# Minibinder substitutions against an Anaerococcus MarR family regulator

The target is a MarR family transcriptional regulator from Anaerococcus, or possibly one domain of it.

Target sequence: MNKKNKDNILAEIVKKTKLHFFRSVFKNYQASSLSLGDSMTLEVIEYLESPSINDLVKFLYMSQPNVSYRINILQKKGYITKIKSMEDARITHIVLTDKYFSYKRKKNELTARVLRNVEDKLDKEEREYLYDNLDLVNRELEKELREFLK

Starting minibinder, 64 residues: GDEEEEYFEFERSFVKEIIDNAIKKYEDTDPELVEILKELREQAEKAKTILELDVVLAAYPLAV

Co-folded model of the target and the binder:
Amino acid sequence: MNKKNKDNILAEIVKKTKLHFFRSVFKNYQASSLSLGDSMTLEVIEYLESPSINDLVKFLYMSQPNVSYRINILQKKGYITKIKSMEDARITHIVLTDKYFSYKRKKNELTARVLRNVEDKLDKEEREYLYDNLDLVNRELEKELREFLK
Amino acid sequence: GDEEEEYFEFERSFVKEIIDNAIKKYEDTDPELVEILKELREQAEKAKTILELDVVLAAYPLAV
Repeated sequence: MNKKNKDNILAEIVKKTKLHFFRSVFKNYQASSLSLGDSMTLEVIEYLESPSINDLVKFLYMSQPNVSYRINILQKKGYITKIKSMEDARITHIVLTDKYFSYKRKKNELTARVLRNVEDKLDKEEREYLYDNLDLVNRELEKELREFLK
Repeated sequence: GDEEEEYFEFERSFVKEIIDNAIKKYEDTDPELVEILKELREQAEKAKTILELDVVLAAYPLAV
């Protein structure tokens, strides 16, 4: 039962984003050379902000050999580099490359298009109000994600 | 090549491990979900392409 519900517009936005994601999985995968597993791992690396290998093992619930193999694949594909910690050379940090951010821009085409269309309907003051409220929503989602990952 | 086959088998293993962890999580509480997960696992076993594995992995969030 589809309901127009003003009370939870965020849930409707998330639903439409999910539907678009699933449709795009079936439509075209050879454009990026990345598997879905590759893509998910890159999103985690971005979220964790230059994680160590051990940080990824904990977040992904995967063995260290599996994480290390994935990281080597992503490095060979040019999406990340490895940097040894200056404080402890046994620790390797994963850093995203410009190639990743170019890929990310293409992947975000839907949301960029939606945002641009909304902005075109707003004046300067209304745009600032929009950005402030979207930032508030994003910060609340971040809090929920952090609680889930504990 | 050998590298392509190795990558494919890694992706299959990755998808199966995600599903197996979910089966373990729900085996005592949600038998209908576990049956759906077992079907997804079988699809991963039978997959011949990265696209087929991606379809299996993408279907997982819909089930959960």

The site is mostly helical. Initially, binder helix 1 runs past target Met62, Asn66, Tyr69, Arg70 and Ile73, while helix 3 meets target Phe22, Phe26, Leu36 and Met40. Both reach target Ser35.

All structures and binding outcomes here come from computation, not experiment. Each step modifies the incumbent, the leading design at that point, and is compared with it.

## Step 1: L37F

L37F leaves the modelled interaction about the same, and the starting design remains the incumbent. Neither leucine nor phenylalanine at this helix 2 position consistently reaches the target.

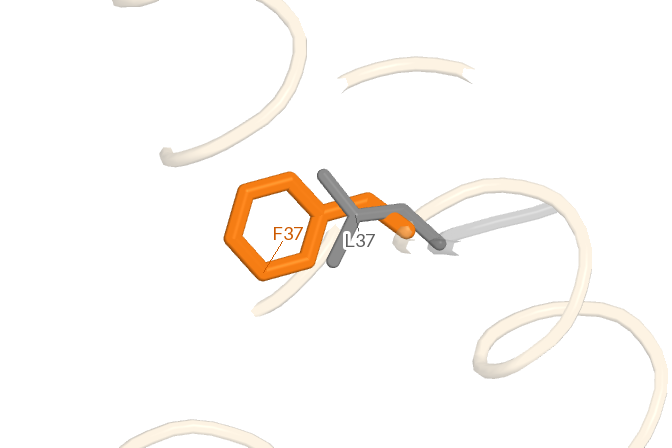
L37F, with no target residue near enough to draw; close-ups show old side chains in gray, new ones in orange and target residues in blue. In every panel, a dashed line is a polar contact in that particular model; a bond that most other predictions lack is treated as absent in the text.

## Step 2: F14W

F14W is predicted to stabilize the complex and is carried forward. In helix 1, phenylalanine lay against target Gly37 and Met62. Tryptophan gives up Gly37, keeps Met62 and adds Leu60, Asn66 and Arg70, so its larger ring probably covers this surface more fully.

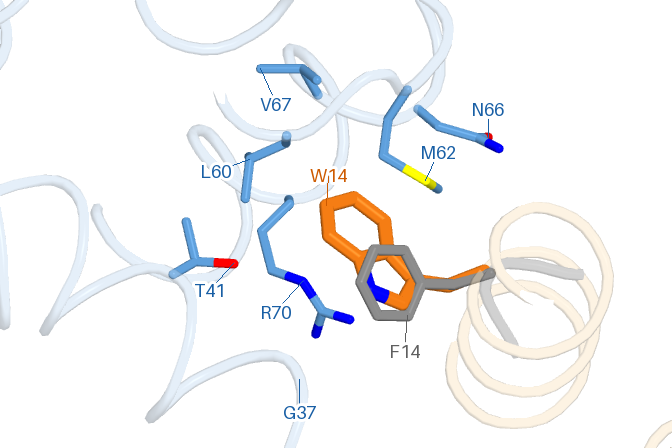
F14W among target Leu60, Met62, Asn66 and Arg70.

## Step 3: F10K, E11S, W14F

Together, F10K, E11S and W14F give a far poorer predicted binder, which cannot be placed reliably and is dropped. Besides undoing the tryptophan's gain, they remove binder Phe10's ring from target Asn66, Tyr69 and Arg70, and binder Glu11's salt bridge to Arg70. Lysine near that arginine may add repulsion.

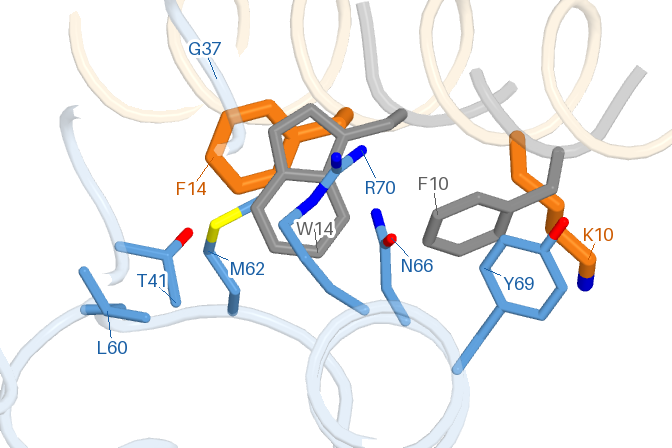
W14F and F10K near target Met62, Asn66, Tyr69 and Arg70.

## Step 4: Y7F

With Y7F, predicted binding is essentially unchanged, and the incumbent stays. Either ring rests against target Ile73. In this incumbent, the hydroxyl of binder Tyr7 makes no steady hydrogen bond, which may explain why it is dispensable here.

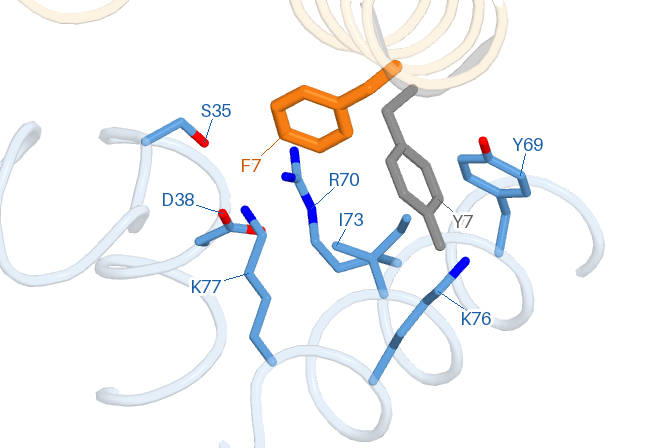
Y7F near target Ser35, Asp38, Ile73 and Lys77.

## Step 5: I50V, P61L

The modelled interaction gets much stronger with I50V and P61L, both in helix 3, and both are kept. Valine retains isoleucine's contact with target Tyr29. Whereas proline only grazed target Lys18, leucine hydrogen-bonds to it through the binder backbone and settles against target Phe22 and Met40. Binder Leu62 also gains target Leu19. Better filling of this hydrophobic patch is the likely benefit, although the pair changed together.

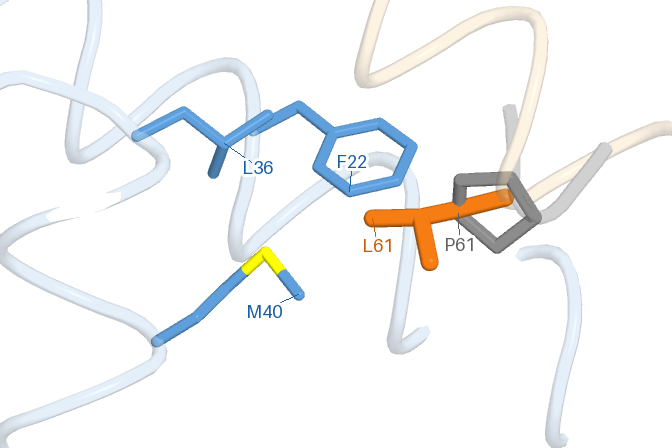
P61L beside target Phe22, Leu36 and Met40.

## Step 6: E6D, E17Q, D54P

E6D, E17Q and D54P are predicted to destabilize the complex greatly and are rejected. The shorter Asp6 loses binder Glu6's hydrogen bond to target Tyr69. Gln17 drops the glutamate's bonds to target Ser63 and Asn66. Pro54 abandons target Phe26, Ser35 and Leu36 and may distort helix 3. Any of these could contribute.

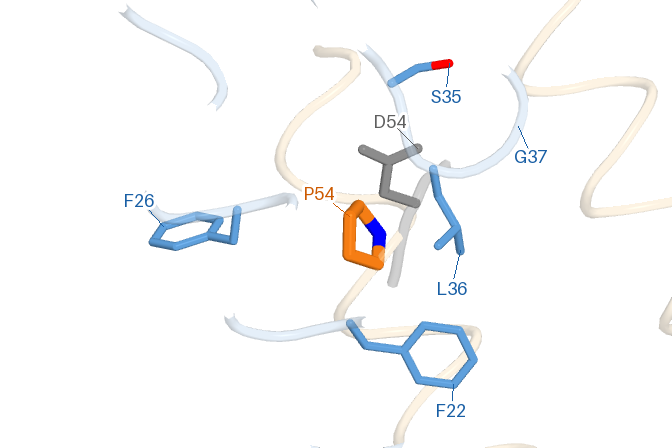
D54P near target Phe26, Ser35 and Leu36.

## Step 7: E6M, V50F, L62F

Combining E6M, V50F and L62F makes the modelled interaction much weaker, so the incumbent stands. Binder Met6 cannot keep the hydrogen bond to target Tyr69, and Phe50 only skims target Tyr29. Binder Phe62 keeps leucine's partners, target Lys18, Leu19 and Phe22. Binder Tyr7 trades its bonds to target Ser35 and Lys77 for one to Arg70, suggesting that the bulkier residues shift the fit.

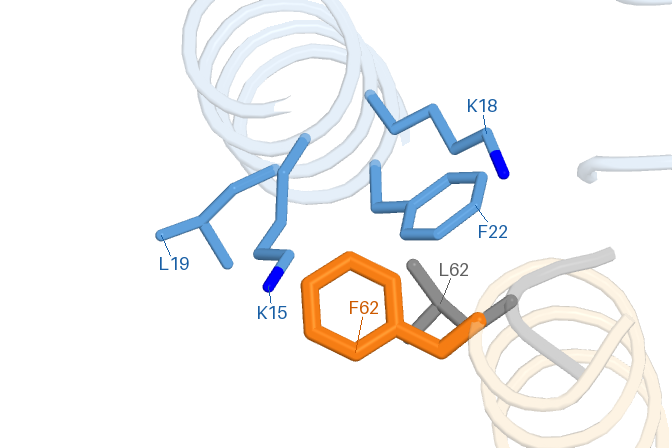
L62F among target Lys15, Lys18, Leu19 and Phe22.

## Step 8: W14H, N21V, A58L

The variant with W14H, N21V and A58L is a much poorer predicted binder and is discarded. Of the tryptophan's partners, the smaller histidine keeps only target Met62. Valine loses binder Asn21's hydrogen bond to the backbone of target Tyr61. Binder Leu58 adds target Phe26 to alanine's contact with Phe22, but the net effect is still a loss.

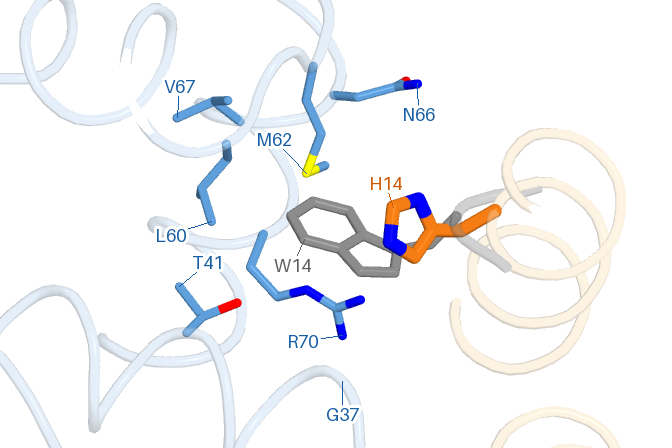
W14H among target Leu60, Met62, Asn66 and Arg70.

## Step 9: E6A, I18M, A22G

E6A, I18M and A22G strengthen the modelled interaction, giving a new incumbent. Binder Met18 keeps isoleucine's contact with target Met62 and also reaches Met40, a plausible gain from a longer, flexible hydrophobic chain, though it is not tested alone. Binder position 22 stays off the interface. Improvement comes despite Ala6 losing the hydrogen bond to target Tyr69 and binder Trp14 leaving target Leu60.

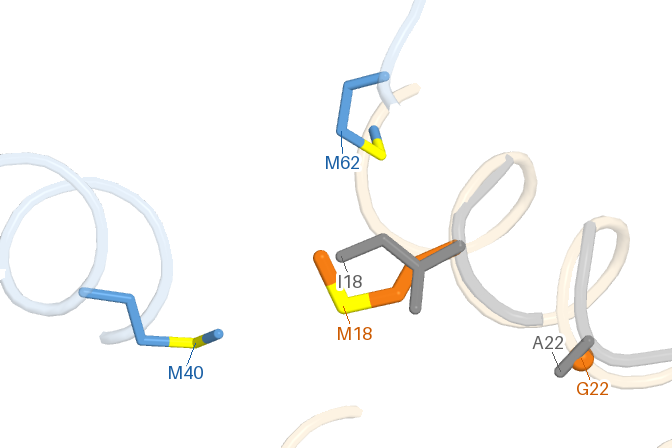
I18M and A22G, with target Met40 and Met62.

## Step 10: E11Q, D54F, A58F

A large destabilization is predicted for E11Q, D54F and A58F; the variant has no dependable placement and is dropped. Glutamine lacks the charge that paired binder Glu11 with target Arg70. The phenylalanines may crowd helix 3, where aspartate bonded to the backbone of target Leu36 and alanine sat against target Phe22.

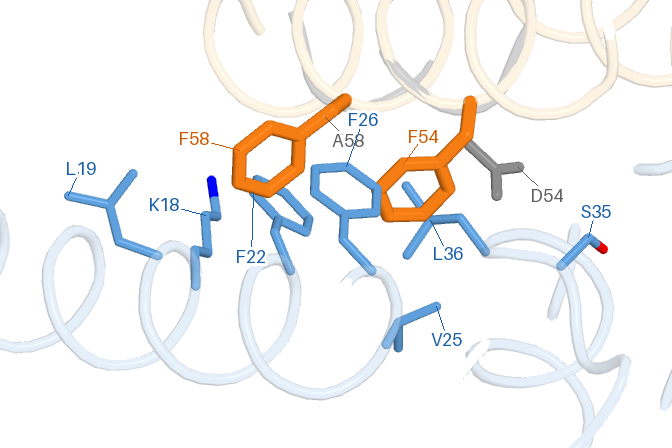
A58F and D54F near target Phe22, Phe26 and Leu36, with the variant superimposed on the earlier design's pose.

## Step 11: F10L, E17D

F10L with E17D yields a poorer predicted binder, which is not kept. Binder Leu10 still touches target Tyr69, Arg70 and Ile73 but misses Asn66. Binder Asp17 holds target Met62 and Asn66 but loses the hydrogen bonds to Ser63. Both replacements are smaller, so lost reach is a reasonable explanation.

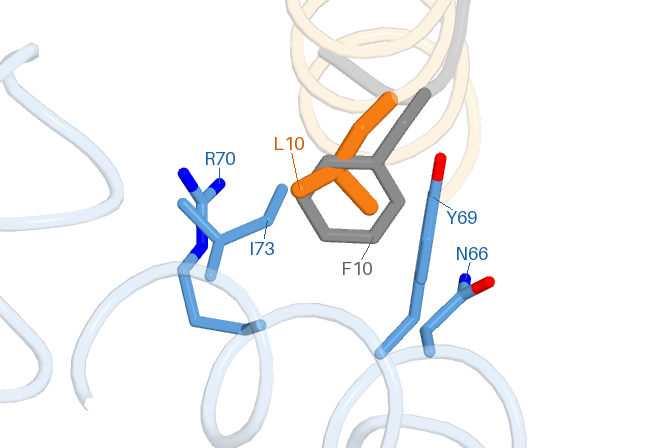
F10L beside target Asn66, Tyr69, Arg70 and Ile73.

## Step 12: A6F, L61P

After A6F and L61P the modelled interaction is far weaker, with no trustworthy binding arrangement, and the incumbent holds. Proline removes the leucine that lay against target Phe22 and Met40, consistent with that residue mattering in step 5. The new ring at binder position 6, where alanine brushed target Tyr69, could also interfere.

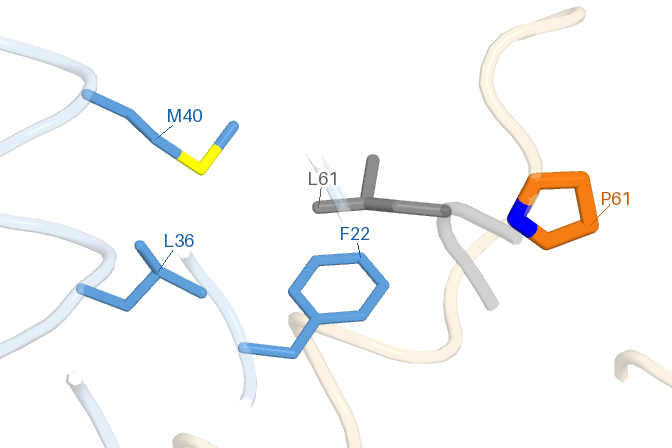
L61P beside target Phe22, Leu36 and Met40.

## Step 13: F10Q, S13A, L62H

F10Q, S13A and L62H are predicted to destabilize the complex severely and are set aside. Binder Gln10 gains a hydrogen bond to target Asn66 but loses Arg70 and Ile73. Binder His62 leaves target Phe22 and only glances off Lys15, Lys18 and Leu19. Position 13 remains marginal, so replacing hydrophobic side chains with polar ones probably explains the loss.

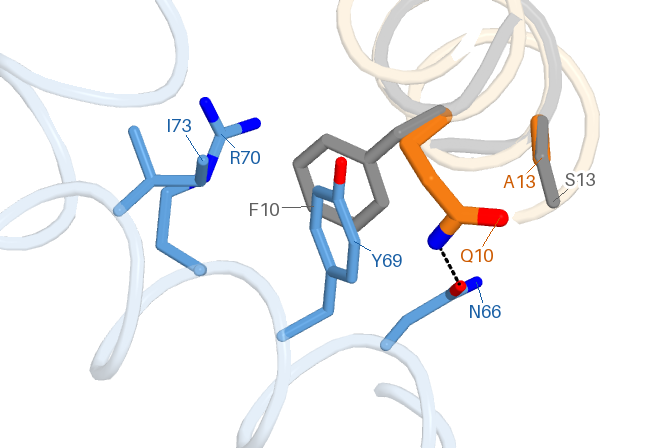
F10Q and S13A near target Asn66, Tyr69, Arg70 and Ile73.

## Step 14: F10L, E17M, L57M

A far poorer predicted binder results from F10L, E17M and L57M, and none is adopted. Binder Leu10 now misses target Ile73, while Met57 keeps leucine's contacts with target Leu36 and Met40. Binder Met17 touches target Met62 but bonds to neither Ser63 nor Asn66. That fuller loss of hydrogen bonding may be why the drop exceeds step 11's.

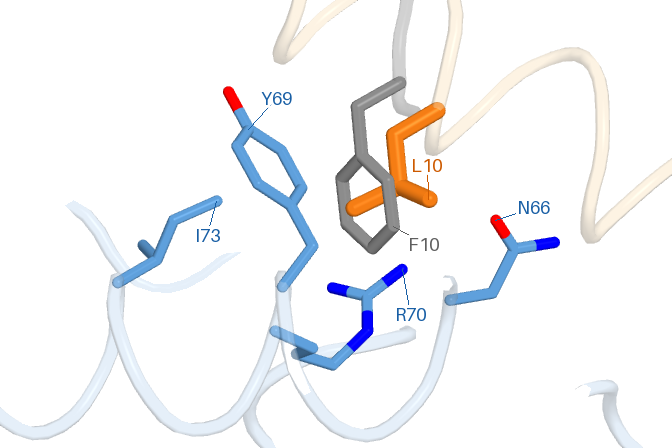
F10L among target Asn66, Tyr69, Arg70 and Ile73.

## Step 15: D54E

D54E weakens the modelled interaction and is rejected. Glutamate preserves aspartate's contacts with target Phe26, Ser35 and Leu36, including the bond to the Leu36 backbone, so local contacts do not explain the result. Binder Tyr7, however, loses its hydrogen bonds to target Ser35, Asp38 and Lys77, perhaps because the longer chain disturbs the fit around Ser35.

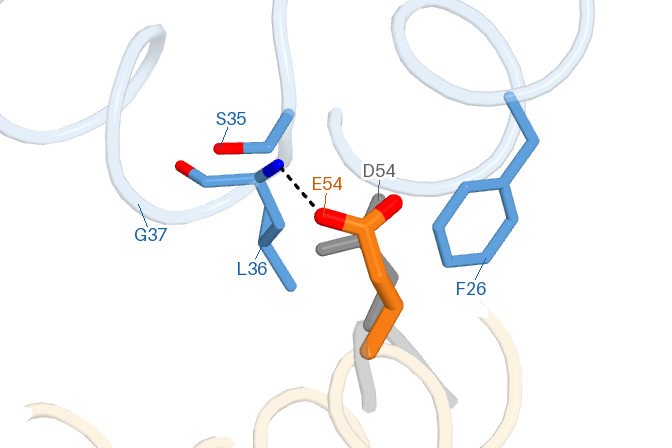
D54E beside target Phe26, Ser35, Leu36 and Gly37.

## Step 16: Y7F, A58L

Pairing Y7F with A58L is predicted to destabilize the complex sharply, leaving the incumbent in place. Binder Phe7 keeps target Ile73 but, unlike in step 4, forfeits hydrogen bonds to Ser35, Asp38 and Lys77. Binder Leu58 again adds target Phe26, while Leu62 loses target Leu19. The missing hydroxyl, crowding at position 58, or both could be responsible.

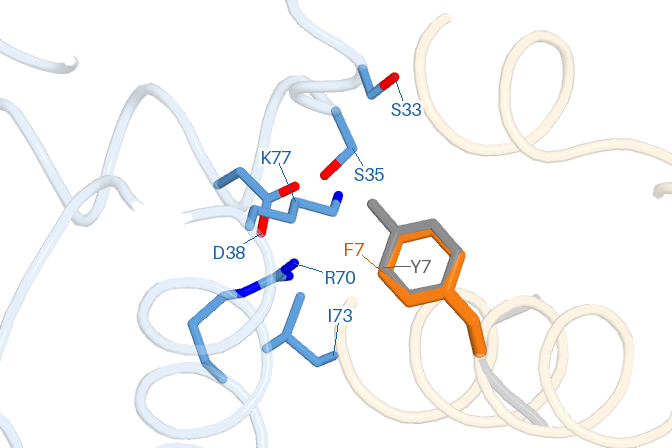
Y7F near target Ser35, Asp38, Ile73 and Lys77.

## Step 17: D54I

D54I makes a poorer predicted binder and is not retained. Isoleucine adds target Val25 and Tyr29 to aspartate's contacts but cannot hydrogen-bond to the Leu36 backbone. Binder Leu57 also loses target Met40, and Leu61 its bond to target Lys18. Together with D54E, this suggests that both aspartate's size and its polarity matter.

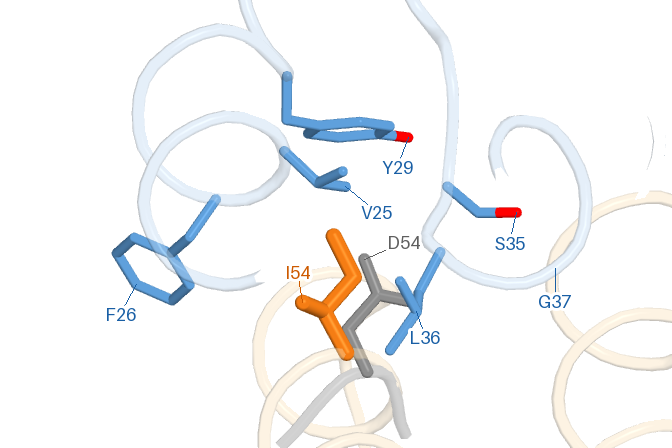
D54I among target Val25, Phe26, Tyr29, Ser35 and Leu36.

## Step 18: V50I

V50I has no appreciable effect on the modelled interaction, so valine stays. Both side chains lie against target Tyr29. This indifference points to P61L as the main source of the gain in step 5.

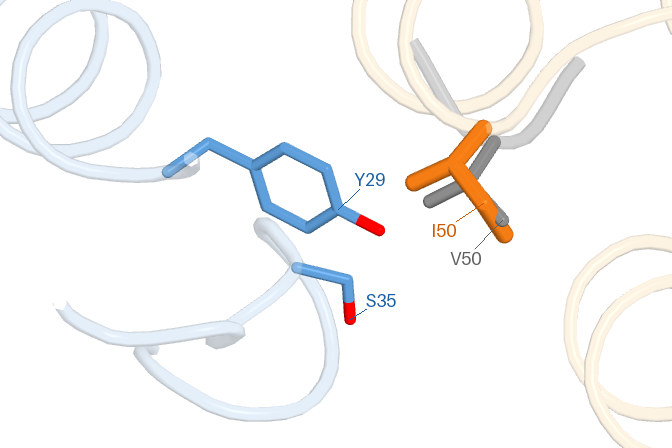
V50I beside target Tyr29 and Ser35.

## The final design

The best design overall is the incumbent from step 9, carrying E6A, F14W, I18M, A22G, I50V and P61L. It is a far better predicted binder than the start, with a confidently modelled interface.

Final sequence: GDEEEAYFEFERSWVKEMIDNGIKKYEDTDPELVEILKELREQAEKAKTVLELDVVLAAYLLAV

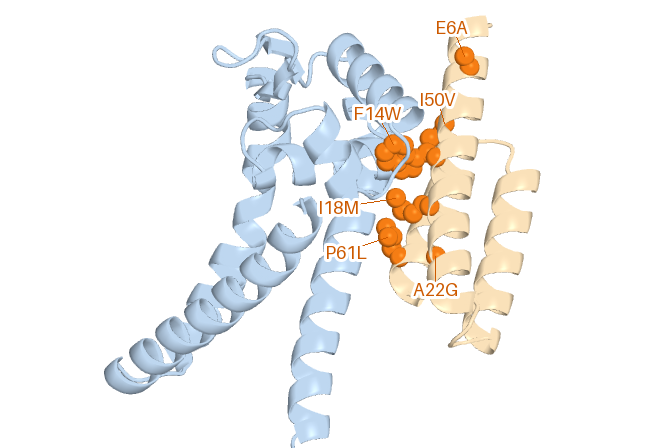
The final complex, with the target pale blue, the binder pale orange and side chains that differ from the start as orange spheres.

## What the predictions favor

On binder helix 1, the predictions favor aromatic Phe10 against target Tyr69, Arg70 and Ile73, Trp14 over target Met62, Asn66 and Arg70, and flexible Met18 reaching target Met40. Polar partners surround them: binder Tyr7 bonds to target Ser35, Asp38 and Lys77, Glu11 pairs with target Arg70, Glu17 bonds to target Ser63 and Asn66, and Asn21 to the target Tyr61 backbone.

On helix 3, they favor leucines at 57, 61 and 62 across the patch formed by target Leu19, Phe22, Leu36 and Met40, a short aspartate at 54 for the Leu36 backbone, and a small alanine at 58. Binder position 50 accepts valine or isoleucine.

Designs are predicted to fare worse with a smaller ring at binder position 14, or with glutamate or isoleucine at 54. On evidence from combined substitutions only, it also seems best to avoid replacing Phe10, Glu11 or Glu17, adding bulk at 58, or placing proline at 54 or 61 or a polar residue at 62.